Antibody recognition of L-rhamnose mutarotase

The target is L-rhamnose mutarotase from Pseudomonadota: MKTFVRILDLKDDDRLIEEYKRHHKAVWPQVIQSLRKTGVIDMNIYAFGNRLVMLLATEDEYQPEDAFQQYLSFDPACVEWEEKMGQYQQPVPGAPPGAKWVSMECCFSLSDYQ

The starting antibody Fv, numbered sequentially along each chain, is: VH: QVQLVQSGAEVKKPGSSVKVSCKASGGSSFGGLKIISWVRQAPGQGLEWMGGILPILDVKNYAQKFQGRVTITADESTSTAYMELSSLRSEDTAVYYCARHELGGWMDVWGQGTTVTVSS VL: DIQMTQSPSSVSTSVGDRVTITCRASQDILIFLAWYQQKPGKAPKLLIYDASKLQSGVPSRFSGSGSGTDFTLTISTLQPEDFATYYCQQKYDLPPTFGGGTKVDIK

Here is the predicted structure of the unmutated complex.
């Protein structure tokens, strides 16, 4: 099992933030199914203001470089979902051009110590 | 400079079909998550979205009004999108534009337009 | 489909004037609205996105405001090159739909 932490911002508008959260209370079944097909075991998204943090747990075979395109390819509804969600989103400061969710580097792990 | 260059004007008879091309040049190809939409404008009228394609994955959608008559395709290797409209009527006389946007973004690059005239 | 109603349909005005164009959506579209400029024989050009954000390369005399159902495009000091037709567009839901346009003509 692999774990990842990713970040993304929402546009800094209270109504957009609340609507984004509302959409995620009833995610389309095709999106859920397609995420699982990429090897996602679990995904939790946390919000503080307009900053989102995603905790991702995956199968060992999960390919982080390819997963987003694979997810989009499994069902046209995923493209529609990402078109819709993308209107709420903006890149975090310092994100590479064209990036959506940006992976974070683990800079400390307690389990490395006795 | 990213540019979208469309094929030339067409004169068509009712009942025939037309295929308009839209080639990206001067910048990146259709690579990444770029969507190409087709929008038409009848003489003296406003703008009407017809459909779009995400070329890298060949994912399409069509406005319900055009479902069954429009076919949108893309050839990623040549950075060219196509729109084919069949069973042409005089009401299909319009300028046809292609436009590009990022996934979740706005149409920030437009082709020059292709005039299609349907007359007997 | 979400209906977009622009007003006025046309305006006759002079260089230097302040021009205000409105767009009304048939339902709440939050801020998911853009404004385009179109000159005769040319493709539309994106001016404003997300209701109020200025597209790169667009002069600062253009501004957008509004949210929900009511939106405004303002040209603070009209220039000769601003005589054109202006369209709003929503992307809140498919299909994306455009307003009927507002033609800005020389008086």
């Amino acid at each position: 099992m692999k774990t990842f932490v990713r970040i993304l911002d929402l546009k800094d508008d209270d109504r957009l933030i609340e609507e984004y959260k509302r959409h995620h209370k009833a995610v389309w079944p095709q999106v859920i199914q397609s995420l699982r097909k990429t090897g996602v075991i679990d995904m939790n998204i946390y919000a503080f203001g307009n900053r989102l943090v995603m905790l991702l747990a995956t199968e060992d075979e999960y390919q982080p470089e390819d997963a987003f395109q694979q997810y989009l390819s499994f069902d046209p509804a995923c493209v529609e979902w990402e078109e819709k969600m993308g209107q709420y989103q903006q890149p975090v400061p310092g994100a590479p051009p064209g990036a959506k969710w940006v992976s974070m580097e683990c800079c400390f792990s307690l389990s490395d110590y006795q | 400079q990213v540019q979208l260059v469309q094929s030339g004007a067409e004169v068509k008879k009712p009942g025939s079909s037309v295929k308009v091309s839209c080639k990206a040049s001067g910048g990146s190809s259709f690579g990444g998550l770029k969507i190409i939409s087709w929008v038409r404008q009848a003489p003296g009228q406003g703008l009407e979205w017809m459909g779009g394609i995400l070329p890298i994955l060949d994912v399409k959608n069509y406005a319900q009004k055009f479902q069954g008559r429009v076919t949108i395709t893309a050839d990623e290797s040549t950075s060219t999108a196509y729109m084919e409209l069949s069973s042409l009527r005089s009401e299909d006389t319009a300028v046809y534009y292609c436009a590009r946007h990022e996934l979740g973004g706005w149409m920030d690059v437009w082709g020059q337009g292709t005039t299609v005239t349907v007359s007997s | 489909d979400i209906q977009m109603t622009q007003s006025p349909s046309s305006v006759s005005t002079s260089v230097g004037d302040r021009v205000t164009i409105t767009c009304r959506a048939s339902q709440d579209i939050l801020i998911f609205l853009a404004w385009y400029q179109q000159k005769p024989g040319k493709a539309p050009k994106l001016l404003i996105y997300d209701a109020s954000k200025l597209q790169s390369g667009v002069p600062s005399r253009f501004s957008g405001s509004g949210s929900g159902t009511d939106f405004t495009l303002t040209i603070s000091t009209l220039q000769p090159e601003d005589f054109a037709t202006y369209y709003c567009q929503q992307k809140y839901d498919l299909p994306p739909t455009f307003g009927g346009g507002t033609k800005v003509d020389i008086k």

All complexes described here are modeled, and the binding outcomes drawn from them are predictions rather than measurements.

The first candidate changes light Leu30 to Tyr and light Ile31 to Trp in CDR-L1, and computed binding goes down sharply. Both original side chains rest against target Leu16, and light Leu30 also meets target Glu19 and Tyr88. The aromatic pair yields no reliable model of the complex, so its contacts are unknown, though the rings may be too bulky for this helical surface. The starting design remains the template, the best design so far, on which each candidate is built.

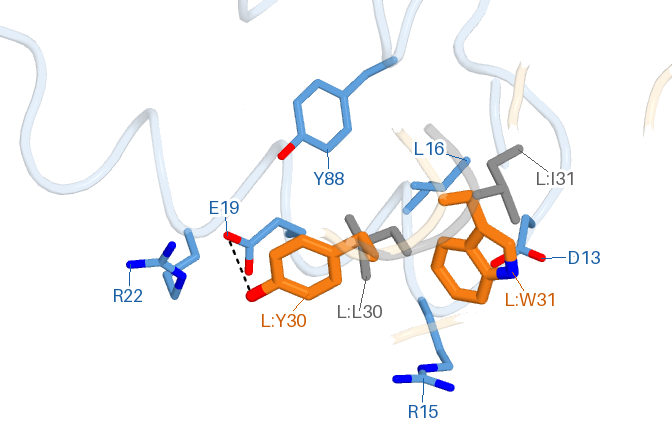
Light Leu30 to Tyr and Ile31 to Trp near target Leu16, Glu19 and Tyr88, with old side chains gray, new ones orange and target residues blue. The close-ups each come from a single predicted structure, whose polar contacts are dashed; the description keeps to bonds found in a majority of the models.

Changing heavy Ile56 to Val in CDR-H2 and light Lys53 to Thr in CDR-L2 leaves computed binding about the same. Either side chain at heavy 56 only grazes target Gln69, and neither residue at light 53 keeps a contact, so there is apparently little to gain or lose. The template is unchanged.

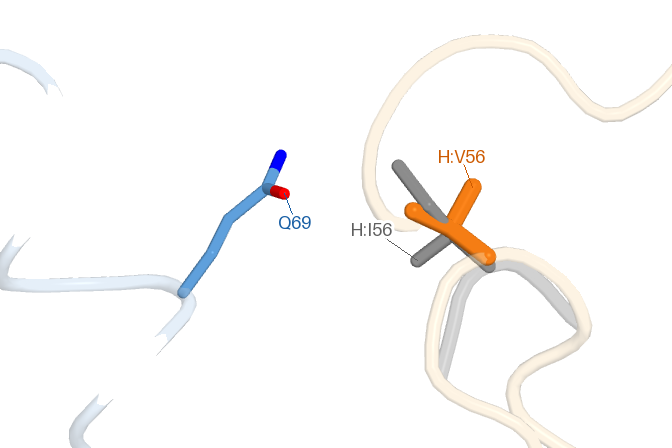
Heavy Ile56 to Val beside target Gln69.

A candidate combining heavy Val59 to Leu, heavy Leu103 to Asn and light Asp50 to Tyr is a far poorer predicted binder. In the template, heavy Val59 lies on target Pro76 and Val79, heavy Leu103 lies on target Glu82 and Glu83, and light Asp50 forms a salt bridge with target Lys11. Tyrosine cannot supply that negative charge, but the candidate cannot be placed with confidence, and the loss cannot be assigned to any one change.

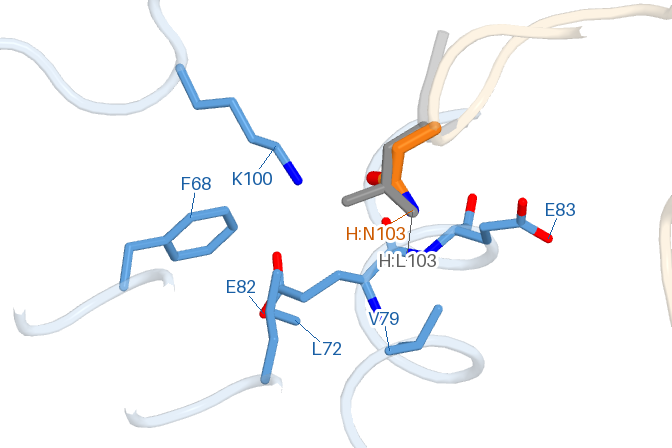
Heavy Leu103 to Asn among target Phe68, Glu82 and Glu83.

With heavy Pro55 to Ala in CDR-H2 and heavy Gly104 to Ala in CDR-H3, computed binding goes up. Heavy 55 has no stable contact before or after. Heavy 104 keeps its backbone hydrogen bond to target Glu83, and its new methyl group settles against target Glu83 and Gly86. A glycine in a target helix plausibly leaves room for such a small group, although the two changes are not tested apart. Both enter the template.

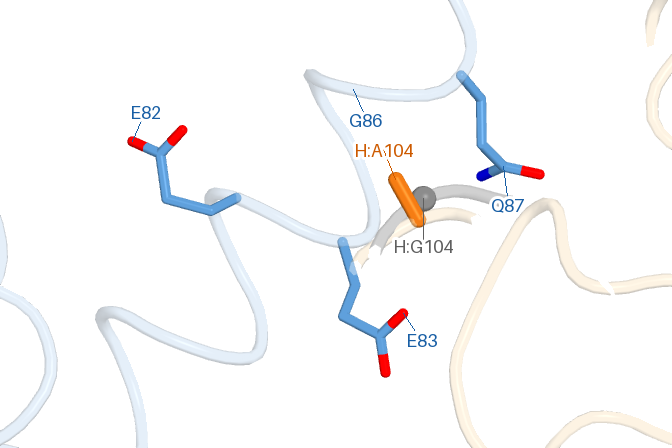
Heavy Gly104 to Ala next to target Glu83 and Gly86.

Light Lys91 to Thr with light Tyr92 to Gln, both in CDR-L3, is computed to be strongly unfavorable. Threonine still hydrogen bonds to target Gln87 but lacks the lysine's salt bridge to target Glu83. Glutamine gives up the tyrosine's hydrogen bond to target Glu19 and its backbone bond to target Lys84. Heavy Ala104 also loses its contacts, which suggests that this light loop helps position the neighboring heavy loop. Neither change is kept.

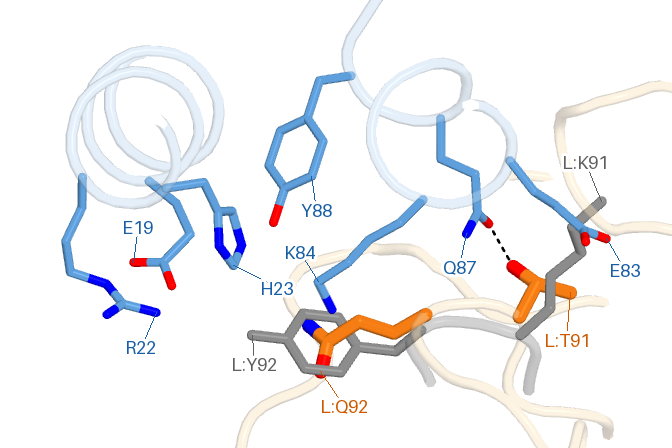
Light Lys91 to Thr and Tyr92 to Gln with target Glu19, Glu83, Lys84 and Gln87.

The next candidate, heavy His101 to Lys in CDR-H3 with light Lys53 to Thr, is predicted to bind more tightly. Histidine hardly reaches target Glu83, whereas the longer, positively charged lysine forms a salt bridge with it. Light 53 still makes no lasting contact, and the same threonine appears in an earlier neutral pair, so the salt bridge is the likelier explanation. Both changes are carried forward.

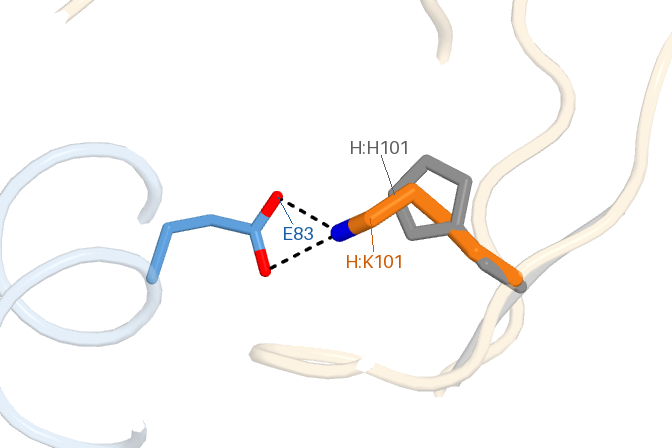
Heavy His101 to Lys beside target Glu83.

For heavy Leu33 to Val in CDR-H1 together with heavy Ile56 to Tyr, the predicted effect is negative. Leucine spans target Phe68, Gln69 and Leu72, while the shorter valine reaches only Phe68. The tyrosine now leans on target Gln69 and heavy Leu103 picks up target Glu82, but light Tyr92 loses its bond to target Glu19. The added contacts seem not to offset these losses, and the template stands.

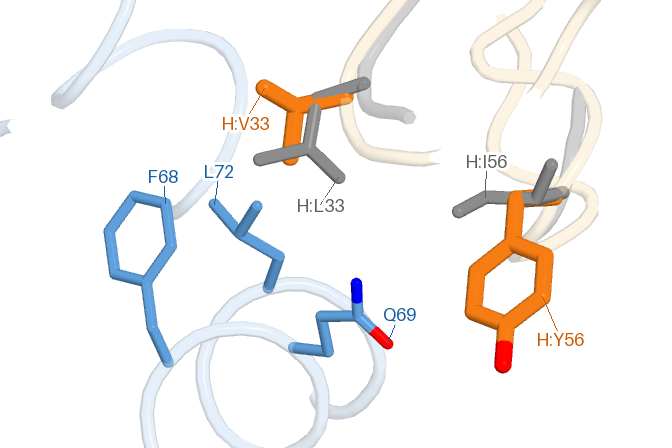
Heavy Leu33 to Val and Ile56 to Tyr near target Phe68, Gln69 and Leu72.

Computed binding goes down when heavy Asn61 to Phe is paired with heavy Leu103 to Asn. In CDR-H2, phenylalanine turns a glancing approach to target Pro76 and Val79 into packing. In CDR-H3, asparagine trades the leucine's packing against target Phe68 and Glu83 for a hydrogen bond to Glu83, and heavy Leu33 slips off target Gln69. A polar group that must shed water to bind may be a poor exchange for nonpolar contact with an aromatic ring. The pair is dropped.

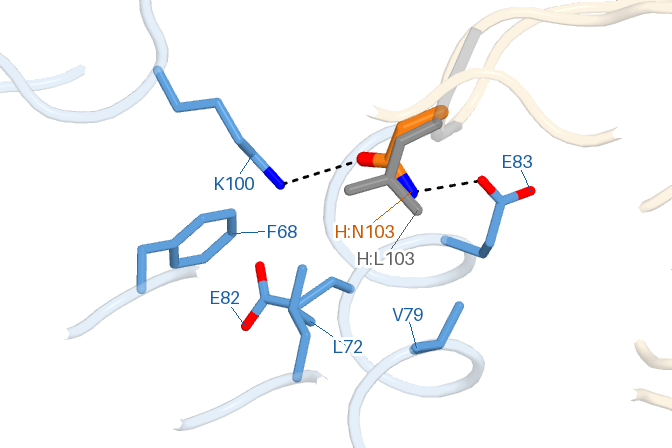
Heavy Leu103 to Asn with target Phe68, Leu72, Val79 and Glu83.

Light Phe32 to Trp and light Asp93 to Trp give a candidate predicted to bind much more weakly. At light 32 the larger ring meets the same target residues, Leu16, Gln87 and Tyr88. At light 93, a salt bridge to target Lys84 becomes simple packing. Light Tyr92 also comes to rest on that lysine, but light Lys91 loses its backbone bond to target Gln87, and heavy Leu33 and Leu54 leave target Gln69 and Val79, respectively. Lost charge pairing and added bulk could both contribute, and neither change is retained.

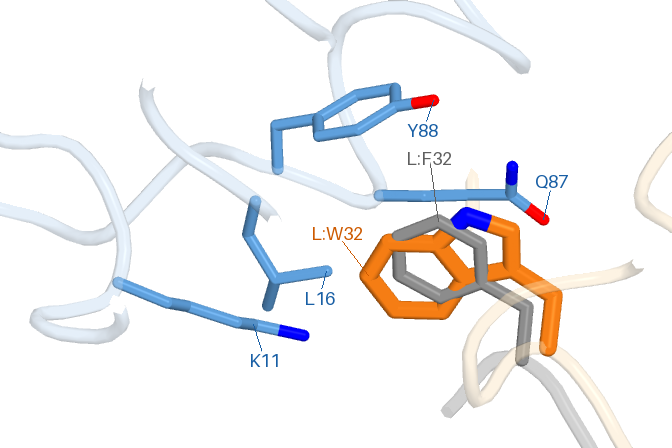
Light Phe32 to Trp among target Leu16, Gln87 and Tyr88.

Heavy Ile56 to Val with heavy Gly105 to Lys is computed to be roughly neutral. Valine loses a marginal contact with target Gln69, and the CDR-H3 lysine merely brushes target Glu83 without forming a salt bridge. Placing a positive charge near an acid is apparently not enough by itself. The template stays as it is.

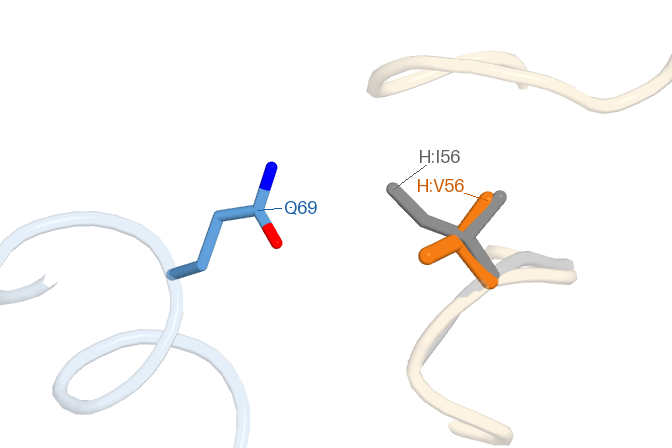
Heavy Ile56 to Val near target Gln69.

When light Leu30 to Lys, light Lys91 to Tyr and light Asp93 to Gln are combined, the predicted effect is strongly negative. In the template, the leucine covers target Arg15, Leu16, Glu19 and Tyr88, the lysine hydrogen bonds to target Gln87, and the aspartate pairs with target Lys84. No dependable pose emerges to show what replaces these contacts, and the candidate is set aside.

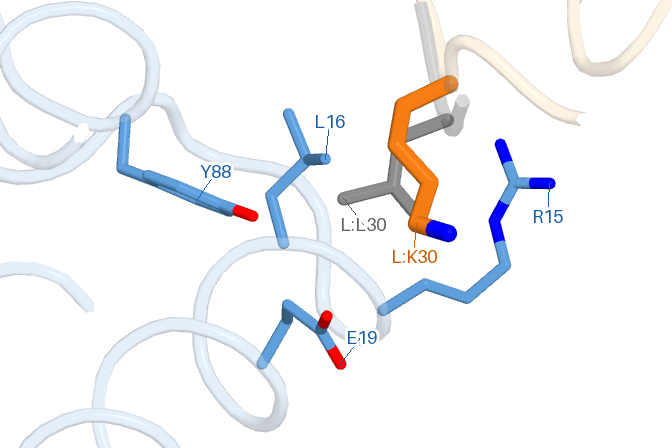
Light Leu30 to Lys beside target Arg15, Leu16, Glu19 and Tyr88.

Light Leu30 to Met with light Tyr92 to Trp makes a poorer predicted binder. Methionine keeps most of the leucine's neighbors but misses target Tyr88. Tryptophan covers that residue and preserves the backbone bond to target Lys84, yet only rests against target Glu19, where tyrosine makes a hydrogen bond. Light Asp93 also ends up close to the like charge of target Glu80. Even conservative changes appear to disturb the polar fit here, and they are not adopted.

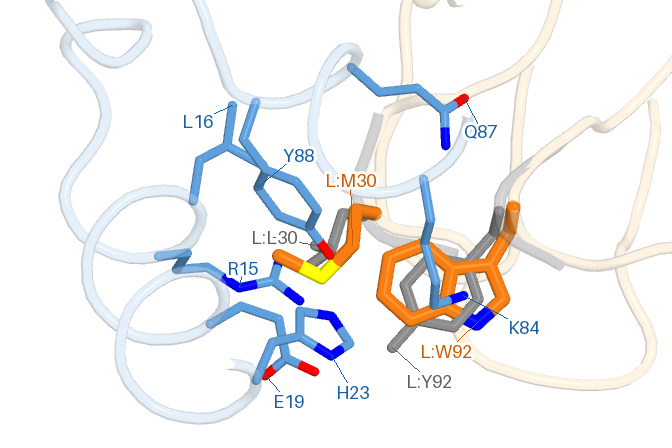
Light Leu30 to Met and Tyr92 to Trp with target Leu16, Glu19, Lys84 and Tyr88.

Within CDR-H3, the set of heavy Lys101 to His, Leu103 to Phe and Ala104 to Gly is computed to be unfavorable. Phenylalanine reaches more widely than leucine, adding target Leu72, Val79 and Glu82. The two reversions, however, come with the loss of the salt bridge and backbone bond to target Glu83 and of close contact with target Gly86, while light Lys91 no longer packs against target Gln87. These losses may mask any benefit from the ring. The template holds.

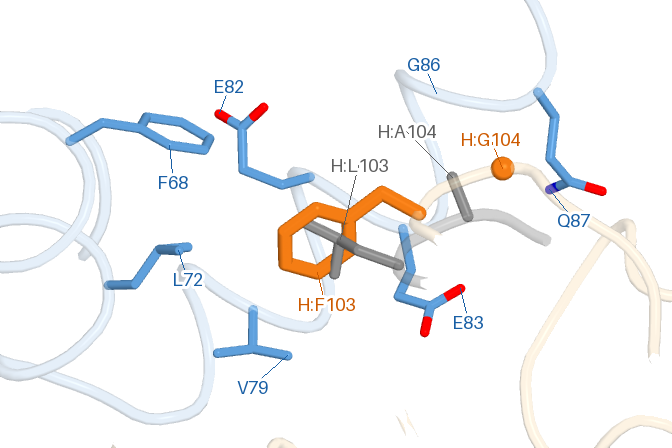
Heavy Leu103 to Phe and Ala104 to Gly near target Phe68, Val79, Glu83 and Gly86.

With heavy Gly31 to Ala, heavy Lys60 to Ala and light Leu94 to Thr, the candidate is a better predicted binder. Heavy 31 in CDR-H1 still has no persistent contact, heavy 60 in CDR-H2 still skims target Pro76, and light 94 in CDR-L3 still lies against target Glu80. Heavy Leu103 gains target Glu82, while heavy Leu33 loses target Gln69 and light Asp28 loses a salt bridge to target Arg15. The contacts do not explain the gain. All three changes join the template.

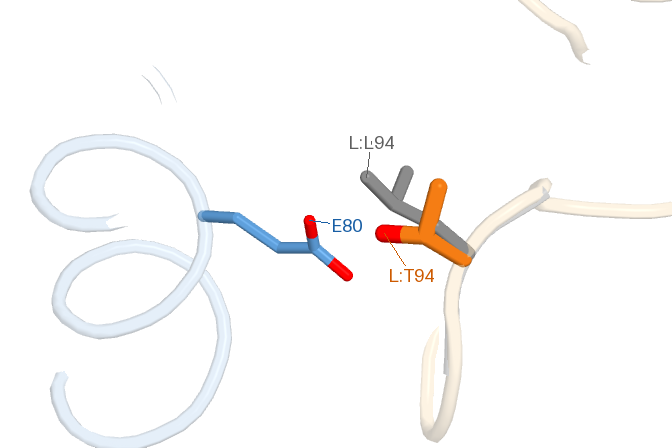
Light Leu94 to Thr beside target Glu80.

After heavy Asn61 to Ile and heavy Ala104 to Arg, computed binding goes down. Isoleucine settles on target Val79 and Glu80, while light Thr94 loses contact with that glutamate. Arginine keeps the backbone bond to target Glu83, forms a salt bridge with target Glu82 and reaches target Lys100, but lacks the alanine's packing on Glu83. The new contacts may cost more than they return by displacing existing ones, and the pair is not kept.

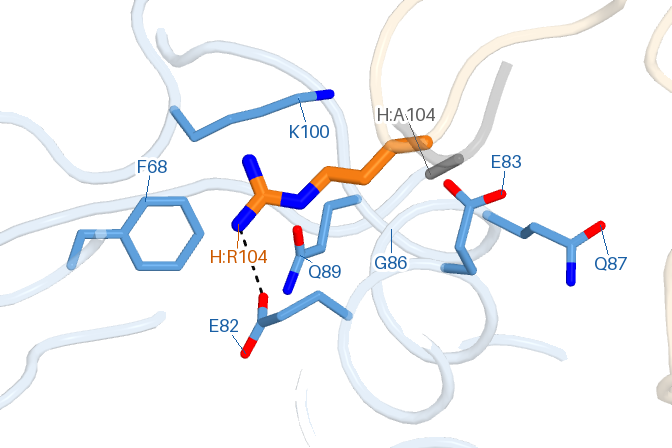
Heavy Ala104 to Arg among target Glu82, Glu83, Gly86 and Lys100.

Heavy Glu102 to Tyr with light Phe32 to Ile is predicted to bind far more weakly. Heavy 102 gives up only a faint contact with target Glu83. At light 32, isoleucine retains target Gln87 but loses target Leu16 and Tyr88, suggesting that a flat ring is needed to span them. Heavy Ile35 and Leu103 also lose packing, although light Asp28 regains its bridge to target Arg15. The template is retained.

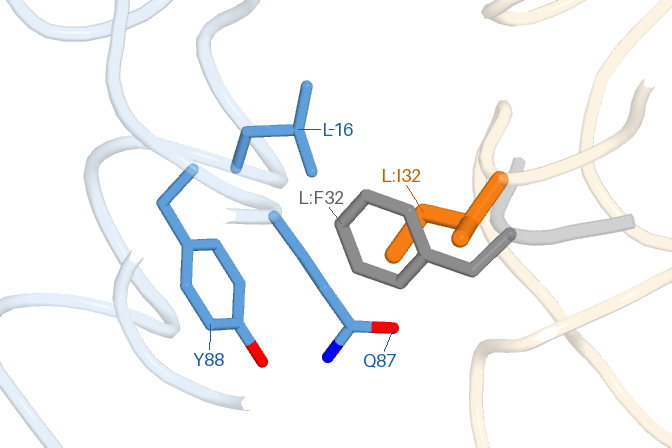
Light Phe32 to Ile with target Leu16, Gln87 and Tyr88.

For heavy Lys34 to Phe in CDR-H1 with heavy Ala104 to Gly, the predicted effect is negative. Neither residue at heavy 34 engages the target steadily. Glycine keeps the backbone bond to target Glu83 but loses the packing against it and target Gly86, and light Thr94 comes away from target Glu80. This again fits a useful role for the alanine methyl group, without isolating it. The changes are discarded.

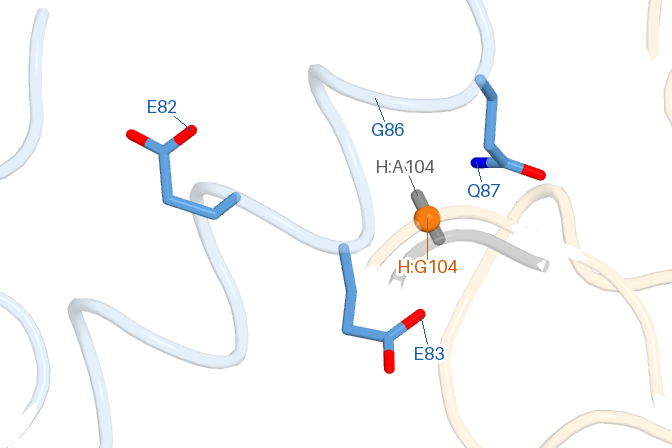
Heavy Ala104 to Gly next to target Glu83 and Gly86.

The best design overall carries heavy Gly31 to Ala, Pro55 to Ala, Lys60 to Ala, His101 to Lys and Gly104 to Ala, along with light Lys53 to Thr and Leu94 to Thr. It is a far better predicted binder than the starting design, and its interface is modeled with confidence.

Its sequence is: VH: QVQLVQSGAEVKKPGSSVKVSCKASGGSSFAGLKIISWVRQAPGQGLEWMGGILAILDVANYAQKFQGRVTITADESTSTAYMELSSLRSEDTAVYYCARKELAGWMDVWGQGTTVTVSS VL: DIQMTQSPSSVSTSVGDRVTITCRASQDILIFLAWYQQKPGKAPKLLIYDASTLQSGVPSRFSGSGSGTDFTLTISTLQPEDFATYYCQQKYDTPPTFGGGTKVDIK

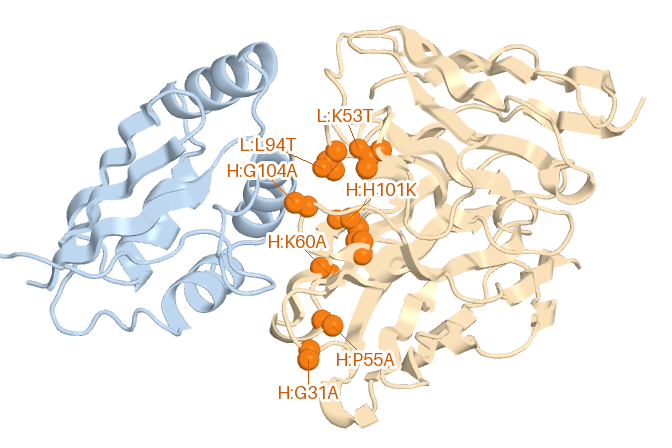
The whole final complex, with the target pale blue, the binder pale orange and side chains that differ from the start as orange spheres.

Against this target, the predictions favor well-placed polar partners flanked by nonpolar side chains of moderate size. Around target Glu83 and Gly86, they favor a positive side chain long enough to form a salt bridge at heavy 101, a small alanine at heavy 104 and packing from heavy Ile35. The target surface of Phe68, Leu72, Pro76 and Val79 is served by aliphatic residues: heavy Leu33, Leu54, Leu57, Val59 and Leu103.

On the light chain, the favored arrangement sets Leu30, Ile31 and Phe32 over the patch around target Leu16 and Tyr88. Acids at light 50 and 93 pair with target Lys11 and Lys84, while light Lys91 and Tyr92 hydrogen bond to target Gln87 and Glu19. Because the changes come in groups, preferences at single positions remain inferences. Within that limit, the predictions argue against enlarging the CDR-L1 contact residues, removing the light chain's polar partners, shortening heavy Leu33 or light Phe32, making heavy 103 polar, or adding bulk at heavy 61 or 104 simply to gain contacts.